The target is a NADAR domain-containing protein from Dictyostelium purpureum.

Target sequence: MSTNLFLNQEWSLNEILPQIKTNSGELKFYSQGQDFYEFTNFYESPFNLDGKLWTTSEHYFQAQKFSPDQALIELVRNLPSPREAFNFTRIPDLQKDIRKDWQEVKYTIMCDALFAKFTQNNHLRKLLLSTDDMKLIENSPVDYYWGEGKDGTGENKLGEILMELRRNLKTSPSL

Starting minibinder sequence: MIKEFEIESLLGAKIRGKTYFQVDLLLIDEDGEERFQGINLPDEIVKELEKLPPEERKKFVFELIKKEGVEKFIKKYGQ

A model of the two together, with the target as the first chain:
């Protein structure tokens, strides 16, 4: 049984990997239907974390806003889509239930989610590695922390985590 | 400018005895471009939905939004 042959069959190495680049060494991702939508928190990418199955990294991220309330965590985990998870945690009456340290922990929580997502889904690990050393940018028109924002001045923290994860995966081969 | 809308989903939940409803709208502008808009319905609308059988709730929300105007409704209650 060849591990390399099985992994290569998930990707058309001649058709996908080296052809997916931008002109400026940057790779932007955001919208469904665009290349690299898989990097978004909305892409369905089941993974196990905290002893539970999560459909998307968005579900995990939003649910952790309510830690340690297991009832609210379970409610969010079972929402039928990441958009509903995003919207539901923004109900005004629930704002007081968001953990007080959210702004301090949200980066680490996203790191944990993306690590699980990309290490437990082999096709995503390979896709991330295929971006080589390109700058990864969440092209969100509204999010200035996770994405670049409307005018490109955002912090792009999602892209930063993905690039750090890519670097770690390159230096820790397990095959 | 929004040309038409559809209700993609209407999701309800009960949290600590209080009922919440979330509507997800598919919006189509005059150029045919689609986008989604989620709205957590205000308490007065939730109370009306609780009075209705589940199968009538989507129609009620659709007619309510249509009557008010979808752009006005989103401006008033949208995120």
């Amino acid at each position: 049984m060849s591990t390399n042959l099985f992994l290569n069959q998930e990707w058309s190495l001649n058709e996908i990997l080296p052809q997916i680049k931008t002109n400026s060494g940057e790779l932007k991702f955001y919208s469904q239907g665009q290349d690299f939508y898989e990097f978004t928190n909305f892409y369905e990418s089941p993974f196990n974390l905290d002893g539970k199955l999560w459909t998307t990294s968005e579900h995990y991220f939003q649910a952790q806003k309510f830690s340690p309330d297991q009832a609210l965590i379970e409610l969010v985990r079972n929402l039928p889509s990441p958009r509903e998870a995003f919207n539901f945690t923004r109900i005004p009456d629930l704002q007081k239930d968001i953990r007080k340290d959210w702004q301090e922990v949200k980066y680490t929580i996203m790191c944990d989610a993306l690590f699980a997502k990309f290490t437990q889904n082999n096709h995503l690990r390979k896709l991330l590695l295929s971006t080589d050393d390109m700058k990864l940018i969440e092209n969100s028109p509204v999010d200035y922390y996770w994405g670049e924002g409307k005018d490109g001045t955002g912090e792009n923290k999602l892209g930063e985590i993905l690039m750090e994860l890519r670097r770690n995966l390159k230096t820790s081969p397990s095959l | 400018m929004i040309k038409e809308f559809e209700i993609e989903s209407l999701l309800g939940a009960k949290i600590r005895g209080k009922t919440y409803f979330q509507v997800d709208l598919l919006l189509i502008d005059e150029d045919g471009e689609e986008r989604f808009q989620g709205i957590n319905l205000p308490d007065e609308i939730v109370k009306e939905l609780e009075k209705l059988p589940p199968e009538e709730r989507k129609k009620f929300v659709f007619e309510l939004i249509k009557k008010e105007g979808v752009e006005k409704f989103i401006k008033k209650y949208g995120q």

All structures and binding outcomes here are computed predictions, not measurements.

Scoring of A13L places its predicted binding above that of the starting design, and it becomes the running best. With A13, the binder has no reliable placement on the target, whereas L13, on the first strand, rests against target F88. The larger side chain probably supplies a hydrophobic anchor that alanine is too short to provide.

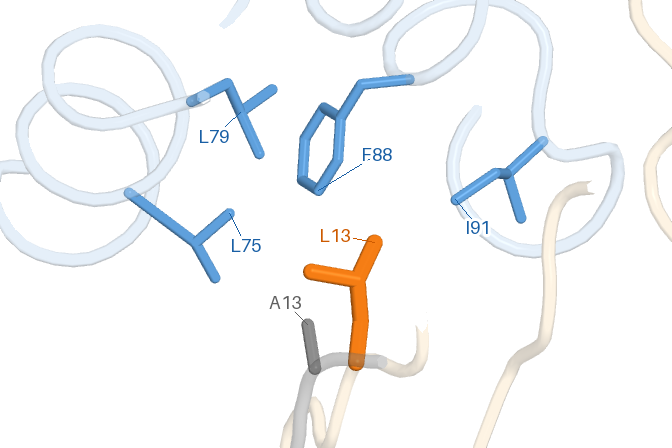
A13L is shown with the old side chain in gray, the new one in orange, and target L75, L79, F88 and I91 in blue. Here and below, any dashes link polar atoms that lie close in one sampled model; the text goes by what most predictions agree on, which may be fewer bonds.

The R16F variant is predicted to be a far weaker binder than the running best. R16, in a binder loop, forms a salt bridge with target D97 despite lying near the positive charge of target K96. Phenylalanine cannot form that bridge, which may explain why the binder no longer docks convincingly.

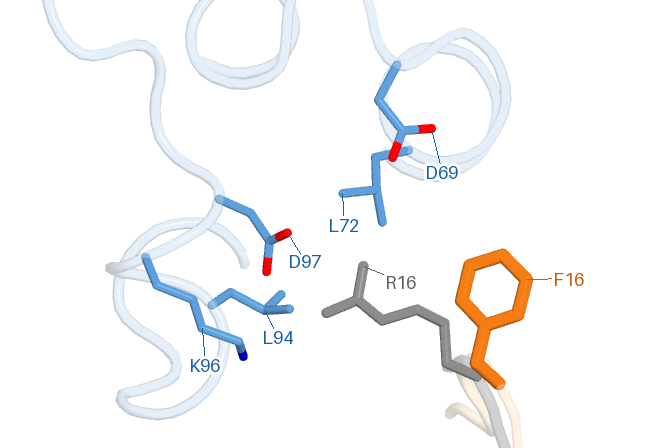
R16F is laid onto the earlier design's pose, near target L94, K96 and D97.

Were the binder to take on L13V+R16K, the expected result would be weaker binding. Its placement again becomes uncertain. Valine may reach target F88 less well than leucine, and lysine may pair with target D97 less well than arginine, but the two effects cannot be separated.

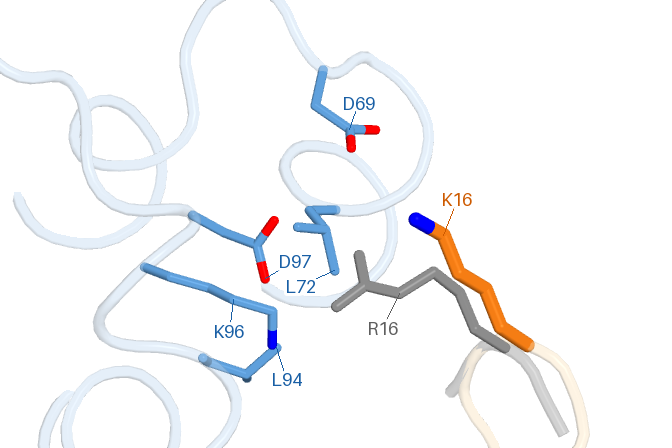
R16K is shown with target L94, K96 and D97.

Scoring of R16E+Q79E puts its predicted binding far below the running best. Before the swaps, binder R16 pairs with target D97, while the binder's terminal Q79 hydrogen-bonds to target N87 and lies against target R90. With both glutamates, no clear binding mode emerges. Repulsion from target D97 is plausible, although either swap could contribute.

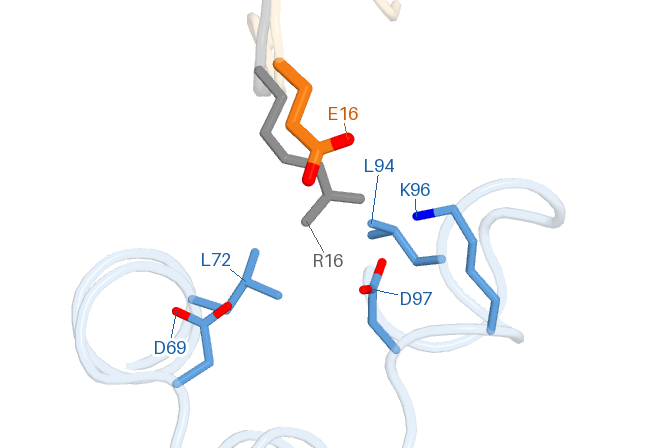
R16E is shown with target L94, K96 and D97.

The D24E variant is about equal to the running best in predicted binding and is not kept. On the second strand, either acid lies against target R83 and forms a salt bridge with it. The longer E24 adds a hydrogen bond to target N87, but binder Q22 loses its bond to that residue's backbone, so the changes may cancel.

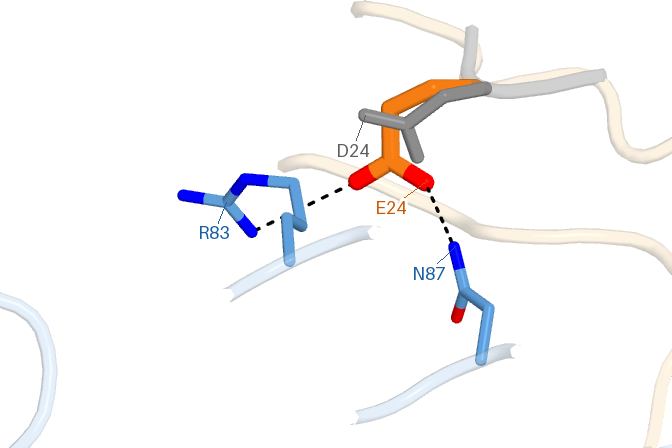
D24E is shown with target R83 and N87.

Were the binder to adopt Q79P, predicted binding would hardly change, so Q79 stays. Proline gives up the hydrogen bond to target N87 and the packing against target R90, and makes no lasting contact of its own. These terminal contacts therefore seem to contribute little.

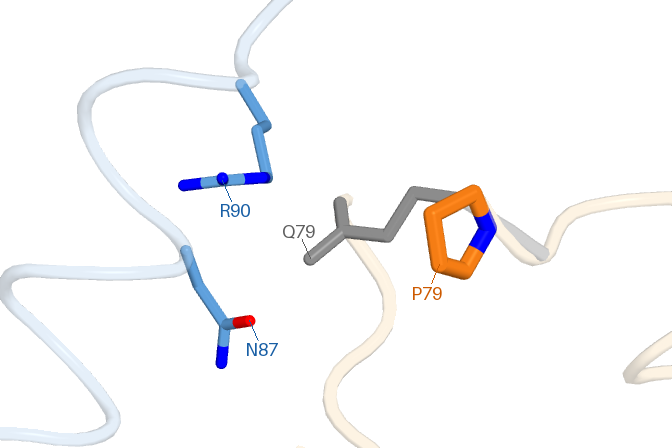
Q79P is shown with target N87 and R90.

Scoring places Y20N below the running best in predicted binding. Y20, on the second strand, lies across target I91 and D93 and hydrogen-bonds to the latter. The small, polar N20 only grazes I91, and binder Q79 also loses its hydrogen bond to target N87. Tyrosine likely suits this mixed surface by offering both a broad ring and a hydroxyl.

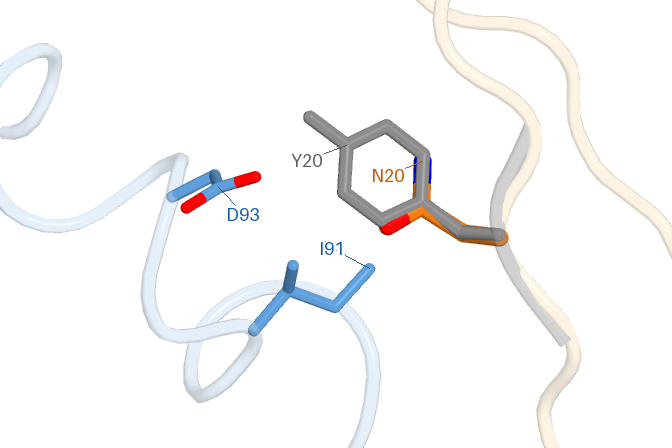
Y20N is shown with target I91 and D93.

The R16E variant, now without a second swap, is predicted to bind far more weakly than the running best. An acid replaces the salt-bridge partner of target D97, and the binder has no dependable placement. This charge reversal is thus enough for a large loss without Q79E, suggesting that pairing with D97 matters more than relieving repulsion from target K96.

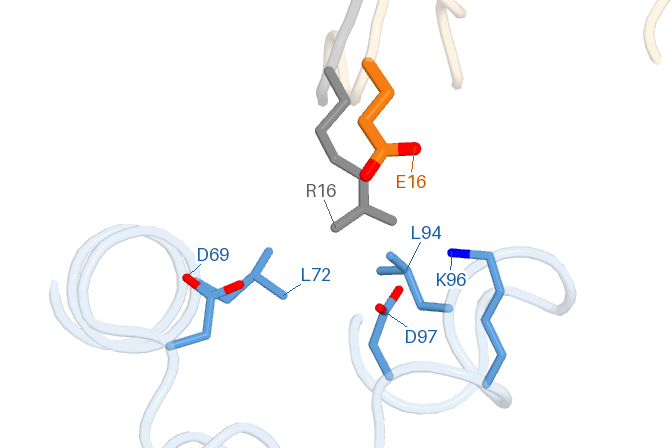
R16E is shown with target D69, L72, L94, K96 and D97.

With D24N, the binder would be expected to bind about as well as the running best, and the swap is not kept. N24 still lies against target R83 but trades the salt bridge for a hydrogen bond to target N87, while binder Q79 loses its contacts with target N87 and R90. A negative charge at position 24 appears dispensable.

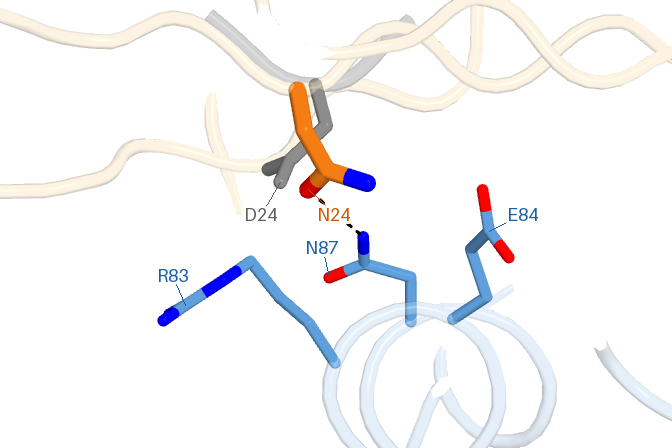
D24N is shown with target R83, E84 and N87.

Scoring of Q22H predicts weaker binding than the running best. Q22, on the second strand, touches target N87 and I91 and hydrogen-bonds to the N87 backbone. H22 touches target E84, N87 and F88 and still bonds to N87, but leaves I91. Binder L13 and I15 gain contacts with target L79 and L75, respectively. However, binder N40 loses its bond to the target R90 backbone, and binder Q79 parts from N87 and R90. The rigid ring may shift the interface at a net cost.

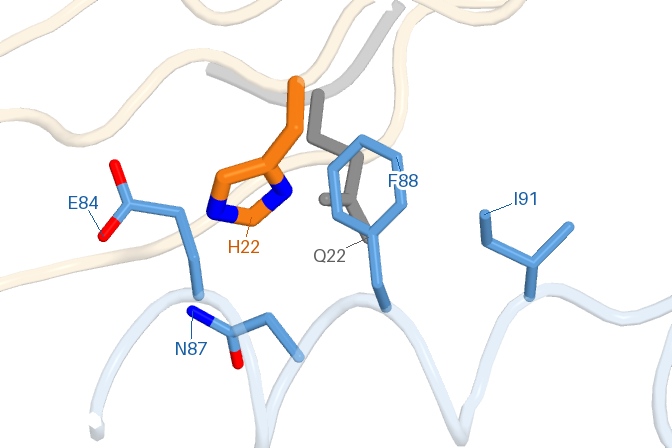
Q22H is shown with target E84, N87, F88 and I91.

The L11R+Y20L variant is modelled as a far weaker binder than the running best. Beforehand, L11 on the first strand rests against target E84, and binder Y20 engages target I91 and D93. Afterwards, the binder cannot be placed reliably. Adding a charge at a packing position and removing the tyrosine may both hurt, but neither effect is isolated.

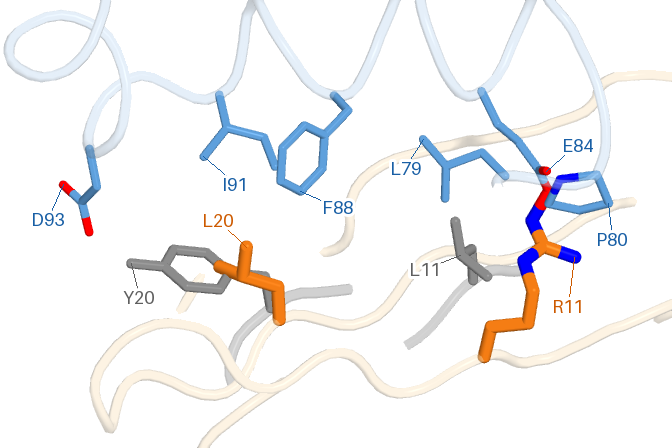
L11R+Y20L is shown with target P80, E84, I91 and D93.

Were the binder to take on F36Y, little change in binding would be expected, and the running best stands. Either ring on the third strand lies against target R83, and the added hydroxyl makes no new contact.

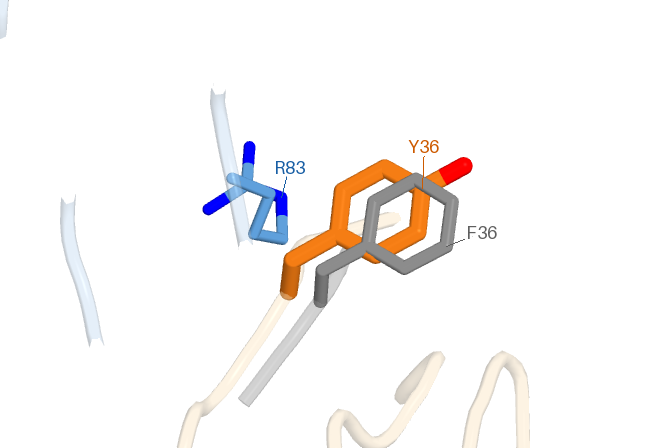
F36Y is shown with target R83.

Scoring of F36H+N40D places its predicted binding far above the running best, and both swaps are carried forward. H36 keeps the contact with target R83. In a binder loop, N40 touches target I91 and bonds to the target R90 backbone, whereas D40 lies against target I91 and P92. Binder D24 trades its salt bridge with R83 for a hydrogen bond to target N87, and binder Q79 settles against N87, moving its hydrogen bond to that residue's backbone. These modest rearrangements do not readily explain so large a gain, and neither swap can be credited alone.

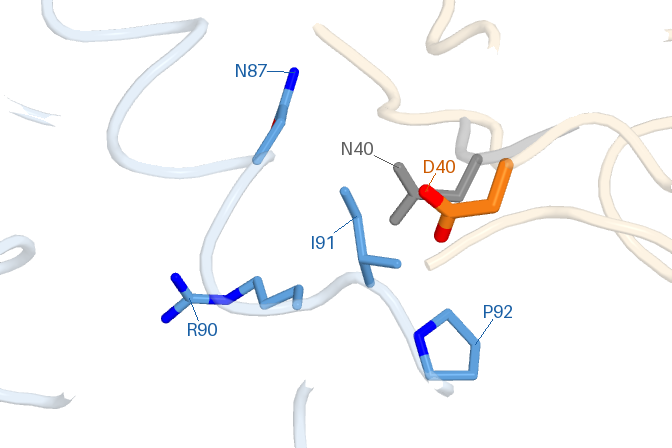
N40D is shown with target N87, R90, I91 and P92.

The Q22M variant is predicted to be a stronger binder and becomes the running best. M22 gives up glutamine's contacts with target N87, including the backbone hydrogen bond, and fits against target E84, F88 and I91. Binder L13 gains target L75, while binder D40 loses I91. Unlike histidine in the earlier background, methionine reaches F88 while keeping I91, which suggests that a flexible, nonpolar chain suits this patch.

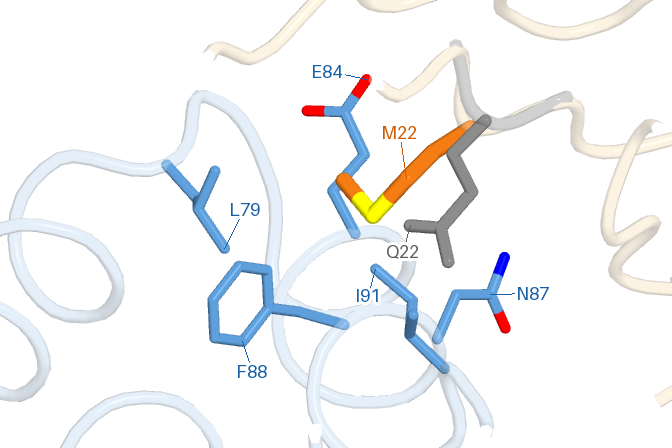
Q22M is shown with target E84, N87, F88 and I91.

Were the binder to adopt L11K, the predicted result would be a large loss of binding, so L11 stays. In the running best, leucine lies against target P80 and E84. Lysine touches target L79 and P80 instead, forming no salt bridge with E84, and binder S9 loses its hydrogen bond to that acid. Despite the nearby negative charge, this position appears to call for nonpolar packing, consistent with the result for L11R+Y20L.

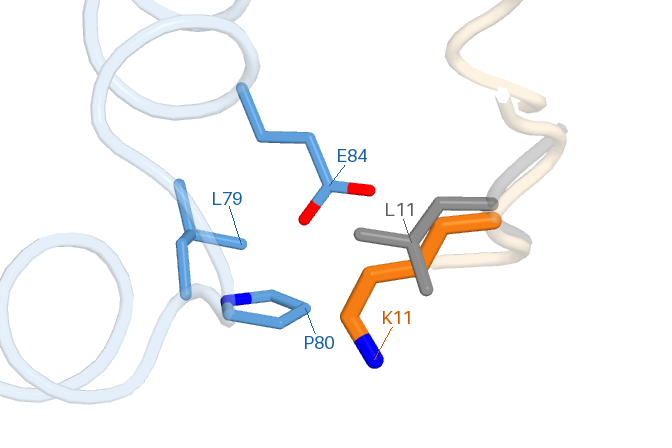
L11K is shown with target L79, P80 and E84.

The best design overall carries A13L+Q22M+F36H+N40D. It has a confidently modelled interface and is predicted to bind far better than the starting design.

Final sequence: MIKEFEIESLLGLKIRGKTYFMVDLLLIDEDGEERHQGIDLPDEIVKELEKLPPEERKKFVFELIKKEGVEKFIKKYGQ

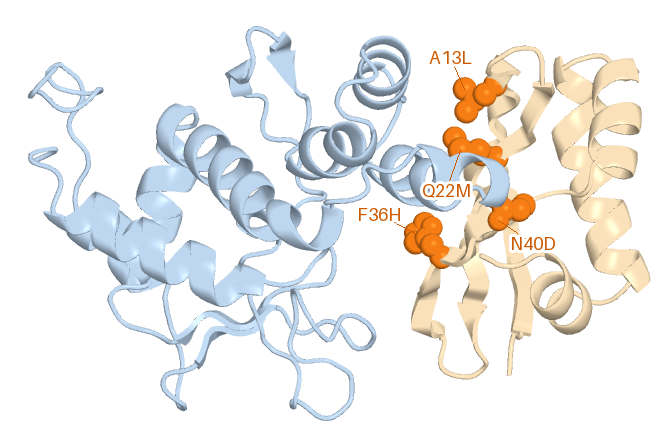
The final complex is shown with the target in pale blue, the binder in pale orange, and the side chains that differ from the start as orange spheres.

The predictions favor a binder that lays nonpolar strand residues across the target's helices and adjoining loops. Binder L11 covers target P80 and E84, binder L13 and I15 together cover target L75, L79, F88 and L94, and binder M22 spans target E84, F88 and I91. Around this core, they favor arginine at 16 to pair with target D97 and tyrosine at 20 to meet target I91 and D93. Binder S9 and K18 add polar contacts with target E84 and D93, respectively, although they, like I15, are not varied. Binder H36 and D40 are favored as a pair, while positions 24 and 79 tolerate the single swaps tried. The changes to avoid are a positive charge at 11, a return to alanine at 13, an acid or phenylalanine at 16, a small polar residue at 20, and histidine at 22.